# An Antibody Against a Cupin Domain Protein, Position by Position

The target is a cupin type-2 domain-containing protein from an Actinomycetes bacterium.

Target sequence: MSDGPVPAAQLGVVRPFERIEWVDEAKFGRVSADVAKAASEAGALRKFMSRGEEGLYVQYSTLPADFHIAPHTHDKGEVLYILRGSCTVEPSGEVLGPNDSAVVPPNNEYGLRAGTEGMDFLTIRNGDAVVAFEKA

Starting antibody, heavy and light variable domains, each numbered sequentially from its first residue: VH: QVQLLESGGGLVQPGRSLRLSCAASGFTVSDYAMHWVRQPPGKGLEWVSGSGLTDGSAVYADSVKGRFTISRDSAKNSLHLQMNSLRVEDTALYYCAKLGYTYNEETGLLSAEVIWGQGTMVTVSS VL: AIRMTQSPSSLSASVGDRVTITCRASQSIFIWLNWYQQKPGKAPNLLIYAASNLESGVPSRFSGSGSGTDFTLTISSLQPEDFATYYCQQADRYPYTFGGGTKVEIK

Nothing here was tested at the bench: the structures and the outcomes alike are computed by a structure prediction model, not measured.

## The heavy CDR-H3 loop over Phe67

Trial 1. Heavy Leu110 sits in CDR-H3 and packs on target Phe67. What happens when the substitution L110W swaps this compact aliphatic side chain for a broad aromatic one?

Result: the calculation neither favors nor disfavors it, and the starting design stays the incumbent. Heavy Trp110 still packs on target Phe67 and adds Ala42 and Leu45. Light Arg93 also comes close to target Arg84, a pairing of like charges. The contacts do not show why the extra surface brings no predicted gain.

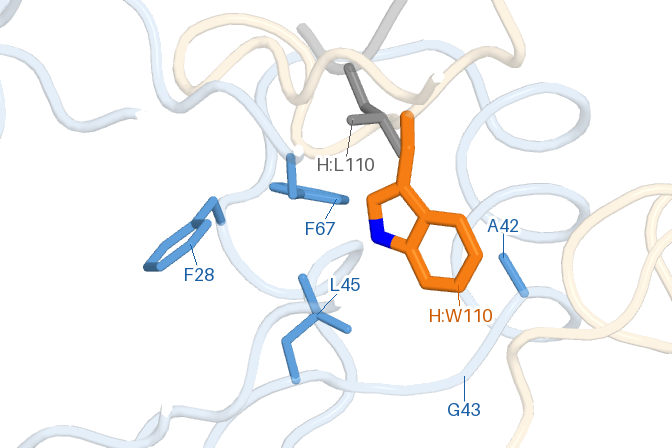
Heavy L110W near target Phe67, Leu45 and Ala42, with the old side chain in gray, the new one in orange and the target's residues in blue. Throughout, dashed lines are the polar contacts of just the one model drawn; only those that persist from model to model count as bonds in the text.

Trial 2. Two tyrosines of the same loop change together: heavy Y101W + Y103I. Tyr101 packs on target Pro64 and Phe67 and shares a backbone hydrogen bond with His68. Tyr103 packs on Phe67 and pairs by backbone with His68 and Ala70. Can the loop take a larger ring at one position and no ring at the other?

Result: the complex is predicted to be about as stable as before, so the incumbent is unchanged. Trp101 keeps Pro64 and Phe67, and Ile103 keeps Phe67, but the backbone hydrogen bonds of both residues disappear. The binder also shifts, and heavy Asp31, Ala33 and Thr102 lose their contacts with target Arg113, Asp66 and His68. Why such losses cost nothing overall is not evident from the contacts.

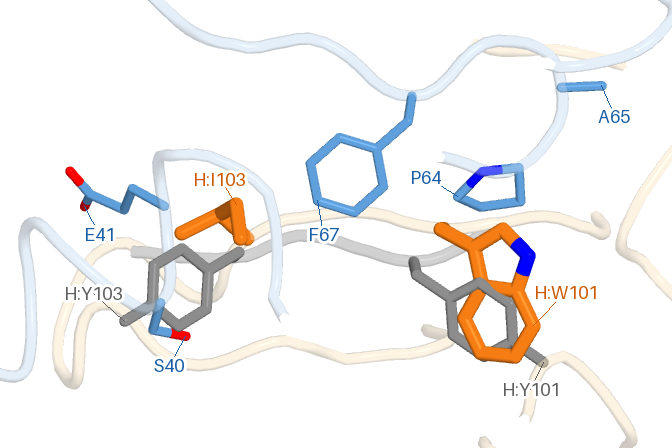
Heavy Y101W and Y103I near target Pro64, Ala65 and Phe67, with the old binder laid onto the new pose.

## The light CDR-L3 loop and its heavy neighbors

Trial 3. Light Arg93, in CDR-L3, only grazes target Ala65, Thr116 and Glu117. With so little contact at stake, does R93Y matter?

Result: it matters a great deal. The variant is much less likely to bind, by the model, which no longer settles on a reliable placement for the antibody. The incumbent stands. Since this substitution is made alone, the predicted loss belongs to it. One plausible reason is the loss of a positive charge near the negatively charged Glu117, which tyrosine cannot replace.

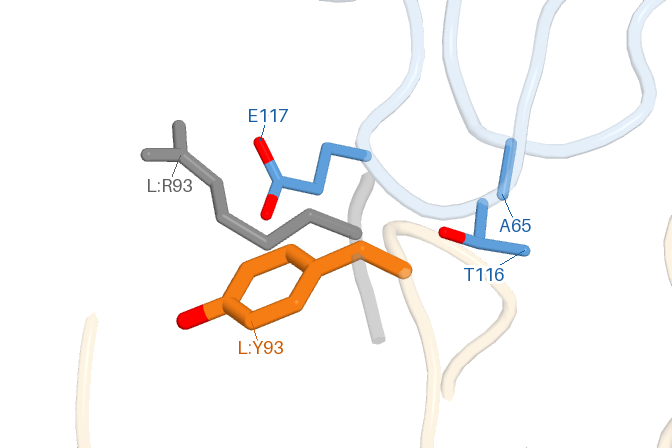
Light R93Y near target Ala65, Thr116 and Glu117.

Trial 4. Light Tyr96 packs on target Ala65 and hydrogen-bonds to Asp66, while heavy Asn104 makes only slight contact with Ala70. Now take heavy N104D + light Y96A. How much does the interface miss the tyrosine?

Result: hardly at all, by the model, which ranks the pair level with the incumbent and leaves it in place. Neither Asp104 nor Ala96 holds a steady contact with the target. An apparently useful hydrogen bond can therefore vanish without a visible predicted penalty, though the simultaneous change at 104 could be masking one.

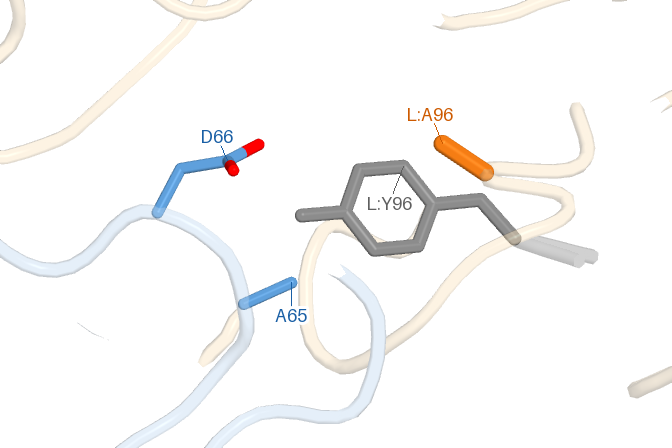
Light Y96A near target Ala65 and Asp66.

Trial 5. Heavy Gly108 has no side chain to offer, but its backbone hydrogen-bonds with that of target Arg30. The trial is heavy G108L + light Y96W, which puts bulk at both places. Does more side chain mean more grip?

Result: the pair is predicted to destabilize the complex, and the incumbent is retained. Leu108 packs on target Val35 and Ala38, but the backbone bond to Arg30 is gone, and Trp96 finds no steady partner. The pose shifts, costing heavy Val59 its contact with Thr116, light Trp32 its contact with Leu45 and light Tyr94 its backbone bond with Thr116. The added bulk may be what displaces the binder, but the trial cannot say which residue is responsible.

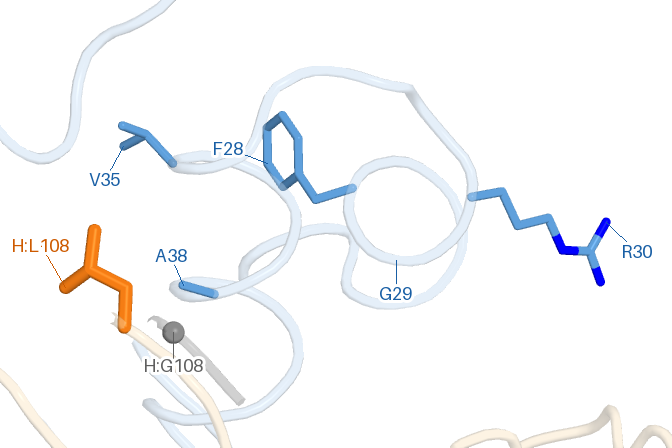
Heavy G108L near target Arg30, Val35 and Ala38.

## CDR-H2, CDR-H1 and the tip of CDR-H3

Trial 6. Heavy Leu53, in CDR-H2, packs on target Arg113. Heavy Tyr103 lies against Phe67, with backbone hydrogen bonds to His68 and Ala70. What does L53P + Y103W do to the two sites?

Result: the combination is favored by the calculation and becomes the new incumbent. Pro53 still packs on Arg113. Trp103 keeps Phe67 and both backbone partners and also reaches Val31, while heavy Glu105 gives up its contact with Ile69. The contacts alone do not divide the gain between the stiffer proline and the larger ring.

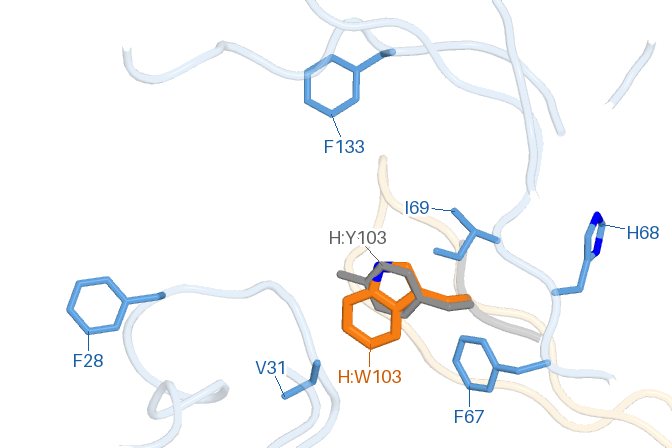
Heavy Y103W near target Val31, Phe67, His68 and Ile69.

Trial 7. Trp103 now packs on target Val31 and Phe67, and heavy Thr107 barely meets Arg30. Suppose W103V + T107Y moves the aromatic bulk along the loop. Is a ring at 107 as good as a ring at 103?

Result: the swap is strongly disfavored by the calculation, and the incumbent holds. No dependable pose emerges, so there are no new contacts to interpret. Valine offers far less surface to Phe67 than tryptophan does, which may contribute, but the new tyrosine could equally be at fault.

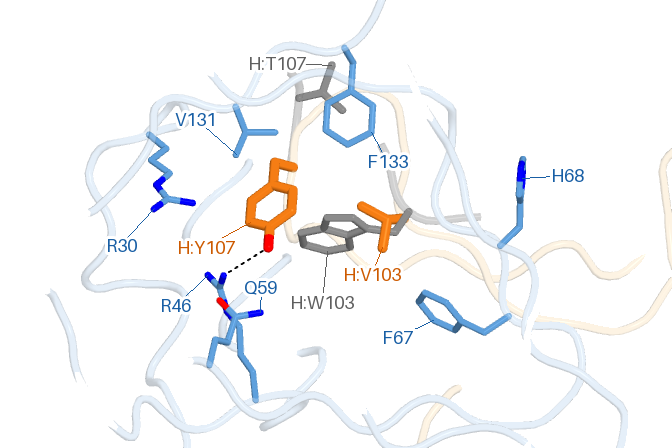
Heavy W103V and T107Y near target Arg30, Phe67, His68 and Phe133.

Trial 8. Heavy Ala33, in CDR-H1, packs on target Asp66. Heavy Glu106 packs on Phe133 and Glu134, and its side chain hydrogen-bonds to the backbone of Glu134. Consider A33G + E106R, which trims one residue and reverses the charge of the other. Does the complex suffer?

Result: on the contrary, the variant is more likely to bind, by the model, and it takes over as the incumbent. Gly33 now only brushes Asp66, and Arg106 keeps Phe133 but not Glu134. Heavy Thr54 gains a contact with Thr88, while heavy Thr102 loses a hydrogen bond to His68 and light Phe30 its contact with Gly43. Glycine's small size may ease the fit beside Asp66, but the contact list does not prove it, and the credit remains shared.

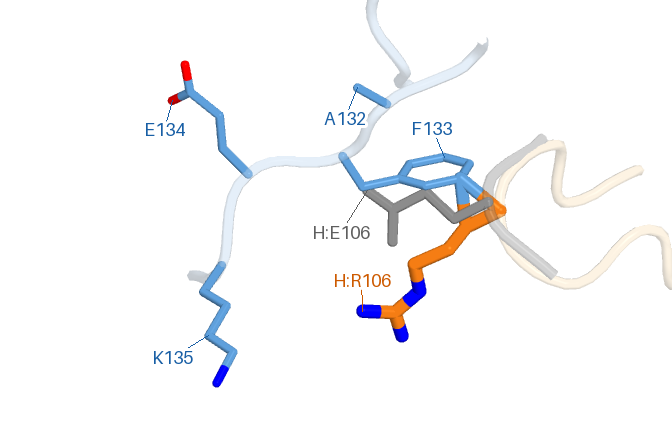
Heavy E106R near target Phe133 and Glu134.

Trial 9. Heavy Asp31 uses its backbone to hydrogen-bond with target Arg113, and heavy His35 hydrogen-bonds to Asp66. In D31E + H35S, one acid becomes longer and the histidine becomes a small polar residue. Which change weighs more?

Result: together they are predicted to destabilize the complex, so the incumbent remains. Glu31 keeps the backbone bond and adds a salt bridge with Arg113, yet Ser35 has no steady contact and the pose shifts. The likeliest reading is that the lost hydrogen bond to Asp66 outweighs the new salt bridge, though the trial does not separate the two.

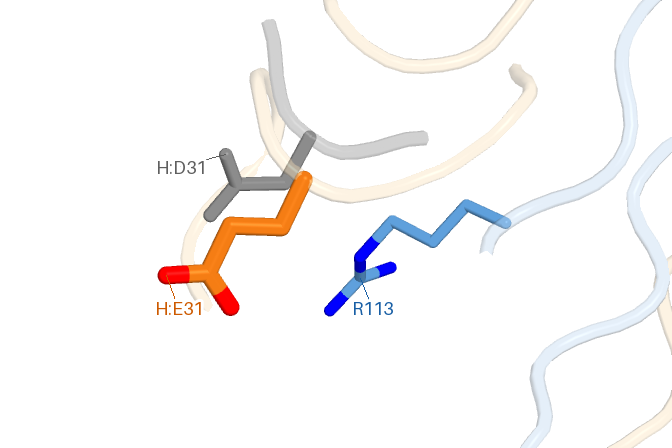
Heavy D31E near target Arg113.

Trial 10. In the incumbent, Trp103 packs on target Phe67 and pairs by backbone with His68 and Ala70, while Arg106 packs on Phe133. Both residues return to their starting identities in W103Y + R106E. Does the earlier progress disappear?

Result: no clear change is predicted, and the incumbent keeps its place. Tyr103 retains Phe67 and both backbone partners, while Glu106 loses steady contact with the target. Tyrosine is also aromatic, which may be why it can stand in for tryptophan here.

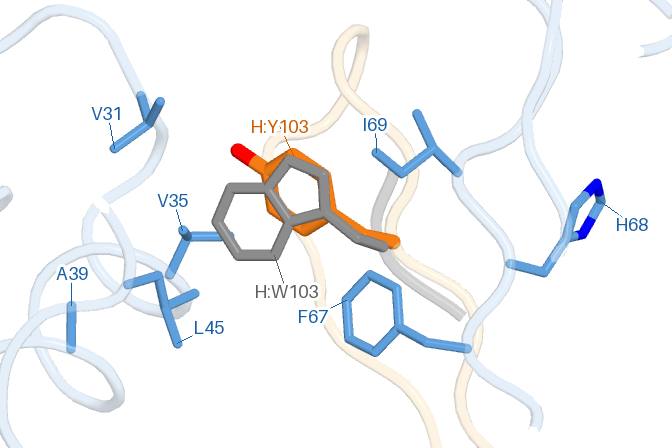
Heavy W103Y near target Phe67, His68 and Ile69.

## Light position 92 beside Pro64

Trial 11. Light Asp92, in CDR-L3, meets the target through its backbone, which pairs with that of Ala65. What can a side chain add at this spot if D92Y replaces the small acid with an aromatic ring?

Result: the single substitution is predicted to stabilize the complex, and it defines a new incumbent. Tyr92 keeps the backbone bond with Ala65 and now packs on target Pro64, while light Phe30 gains a contact with Trp22. An aromatic ring suits a nonpolar proline better than a charged carboxylate does, which probably accounts for at least part of the gain.

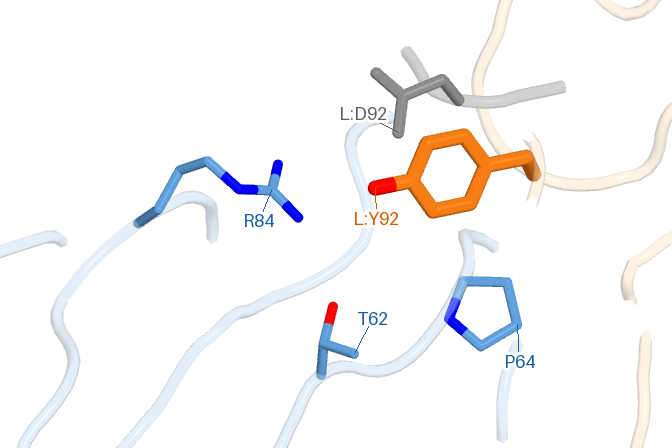
Light D92Y near target Pro64, Thr62 and Arg84.

## The heavy chain between Asp66, Thr88 and Arg113

Trial 12. Heavy Gly33 barely meets target Asp66, and Pro53 packs on both Asp66 and Arg113. The trial is G33A + P53L, which restores the starting residues at both positions. Are they still interchangeable with the new ones?

Result: far from it. The double reversal is much less likely to bind, by the model, and the incumbent survives. Ala33 does pack on Asp66, but Leu53 touches only Arg113. Also missing are the hydrogen bond from heavy His35 to Asp66, the contact of Thr54 with Thr88 and that of Tyr101 with Pro64. Even the small extra bulk of alanine may disturb this site, but the leucine shares the blame.

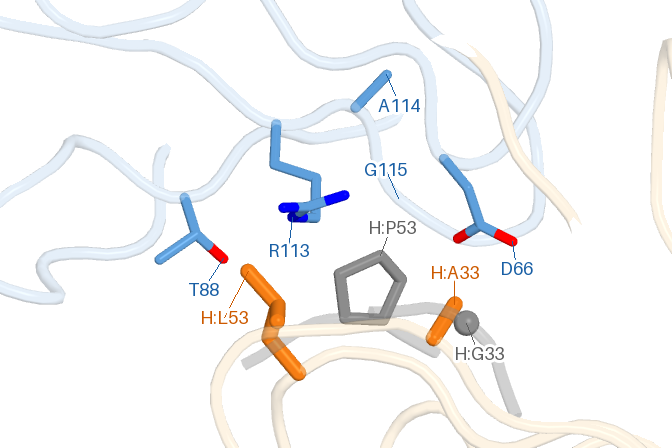
Heavy G33A and P53L near target Asp66, Thr88 and Arg113.

Trial 13. Gly33 still lies beside target Asp66, and Arg106 now makes only light contact with Ala136. How does the site respond to G33D + R106L, which brings in an acid at one position and removes a positive charge at the other?

Result: the pair is heavily disfavored by the calculation. The model cannot place the antibody with any confidence, and the incumbent is untouched. An aspartate at 33 would face target Asp66, and repulsion between like charges is a reasonable suspect. The leucine at 106 cannot be cleared, however.

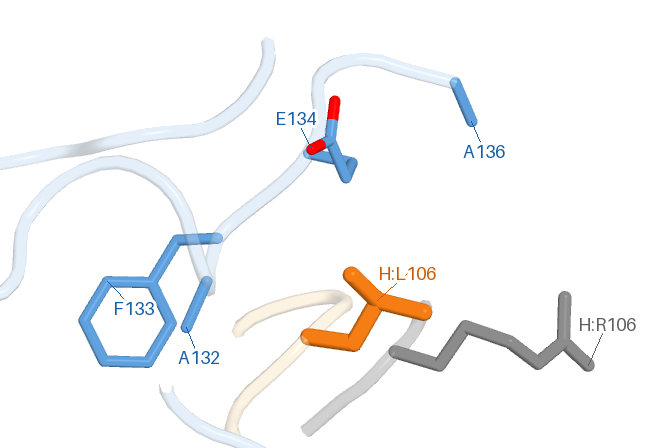
Heavy R106L near target Phe133, Glu134 and Ala136.

Trial 14. Heavy Thr54, in CDR-H2, packs on target Thr88. Valine has a similar size but no hydroxyl. Does T54V notice the difference?

Result: the model sees no meaningful one, and the incumbent carries on. Val54 still packs on Thr88. Elsewhere, Arg106 regains Phe133 and Tyr101 loses Pro64. The similar size of the two side chains probably explains why the swap is tolerated.

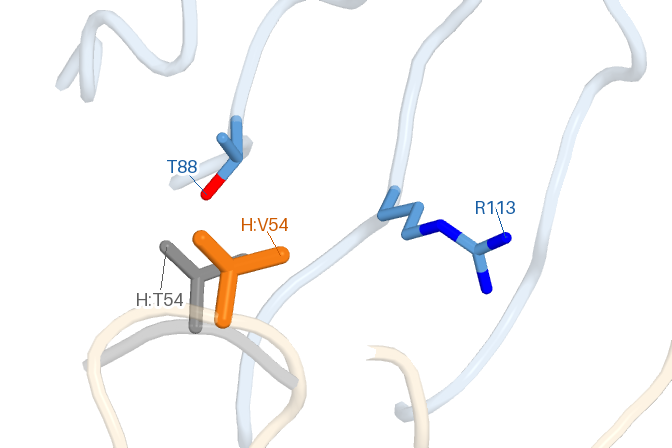
Heavy T54V near target Thr88 and Arg113.

Trial 15. The same change returns with a partner: T54V + W103Y. Thr54 packs on target Thr88, and Trp103 packs on Phe67 and Ile69 while its backbone pairs with His68 and Ala70. Do two mild substitutions add up to something larger?

Result: they leave the prediction essentially level, so the incumbent is kept. Val54 holds Thr88, and Tyr103 holds Phe67 and both backbone bonds, giving up only Ile69. An aromatic ring against Phe67 seems to be enough here, whether it belongs to tyrosine or tryptophan.

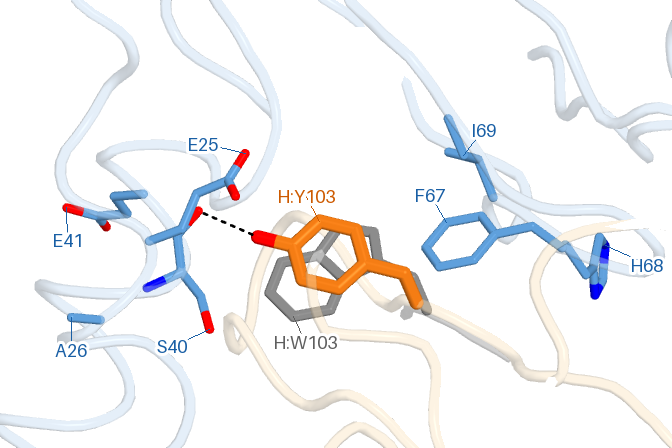
Heavy W103Y near target Phe67, His68 and Ile69.

## Light CDR-L1 and the base of CDR-H3

Trial 16. Light Phe30, in CDR-L1, packs on target Trp22 and Thr62. F30Y adds one hydroxyl to the ring. Is that enough to upset a nonpolar contact?

Result: the contact goes, but the predicted standing does not move, and the incumbent stays. Tyr30 has no steady partner on the target. The added polarity may make the ring less suited to Trp22, yet the model appears to set little store by this contact.

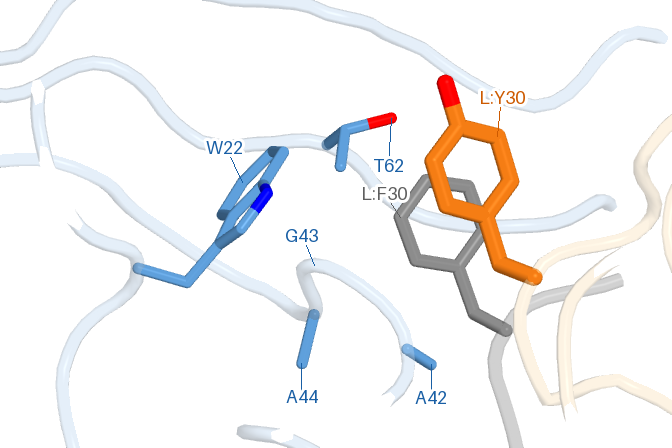
Light F30Y near target Trp22 and Thr62.

Trial 17. Heavy Leu99, at the start of CDR-H3, just reaches target Asp66. Does the larger, aromatic side chain of L99F find more to hold?

Result: it does not, and the calculation treats the two as equivalent. Phe99 brushes Asp66 much as Leu99 does, so there is little new contact to reward. The incumbent is unchanged.

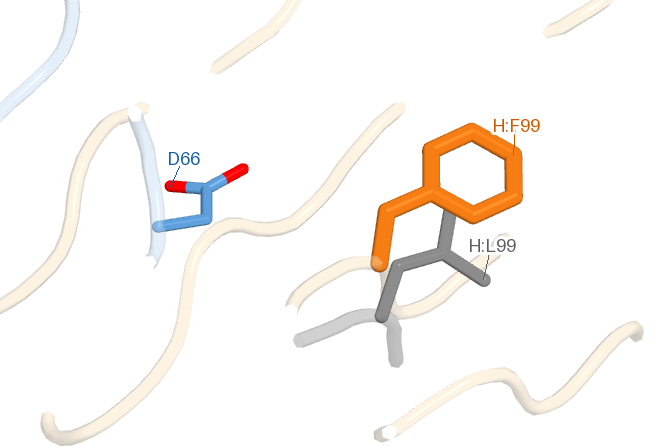
Heavy L99F near target Asp66.

The overall best is therefore the design from trial 11. It carries heavy A33G, L53P, Y103W and E106R with light D92Y, and is predicted to be far better than the start, with a confident interface.

Final design, heavy and light: VH: QVQLLESGGGLVQPGRSLRLSCAASGFTVSDYGMHWVRQPPGKGLEWVSGSGPTDGSAVYADSVKGRFTISRDSAKNSLHLQMNSLRVEDTALYYCAKLGYTWNERTGLLSAEVIWGQGTMVTVSS VL: AIRMTQSPSSLSASVGDRVTITCRASQSIFIWLNWYQQKPGKAPNLLIYAASNLESGVPSRFSGSGSGTDFTLTISSLQPEDFATYYCQQAYRYPYTFGGGTKVEIK

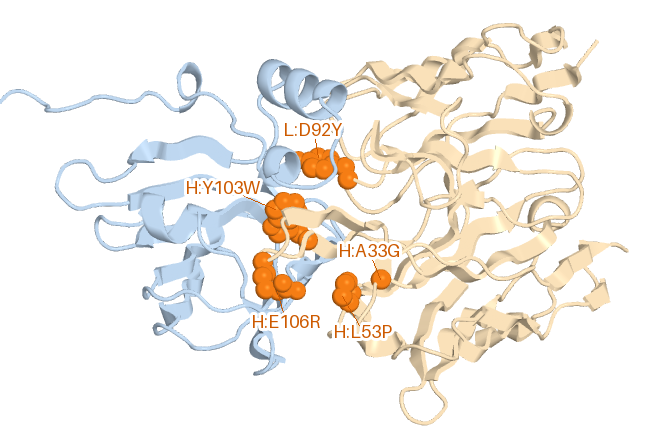
The whole final complex, with the target in pale blue, the binder in pale orange and the side chains that differ from the start as orange spheres.

## What this target wants from a binder

The predictions favor a binder that lays nonpolar and aromatic side chains over target Pro64 and Phe67 while respecting the charges of Asp66, Arg113 and Glu117.

Two light-chain lessons are the clearest, because each comes from a single substitution. Position 92 wants an aromatic ring: tyrosine packs on Pro64 where aspartate offers only its backbone. Position 93 wants its arginine, since tyrosine there is predicted to be very costly.

On the heavy chain, position 103 works with tyrosine or tryptophan against Phe67, backed by backbone bonds to His68 and Ala70. Isoleucine is tolerated in one pairing, while valine appears in a very poor one, so the need for a ring is likely rather than settled. Glycine at 33 and proline at 53 look best kept together. Aspartate at 33, beside Asp66, is a risk, though it is tried only alongside a change at 106. Histidine at 35 is worth keeping for its hydrogen bond to Asp66, and glycine at 108 for its backbone bond to Arg30, with the same caution about paired changes.

Other positions are more forgiving. Tryptophan at heavy 110, valine at heavy 54, phenylalanine at heavy 99 and tyrosine at light 30 each leave the prediction level. Heavy 106 accepts arginine or glutamate in some pairings. Light 96 tolerates alanine in one pairing, whereas tryptophan there belongs to a losing one.

The things to avoid are extra bulk where the backbone does the work, a negative charge next to Asp66, and the assumption that one more contact means a better predicted binder.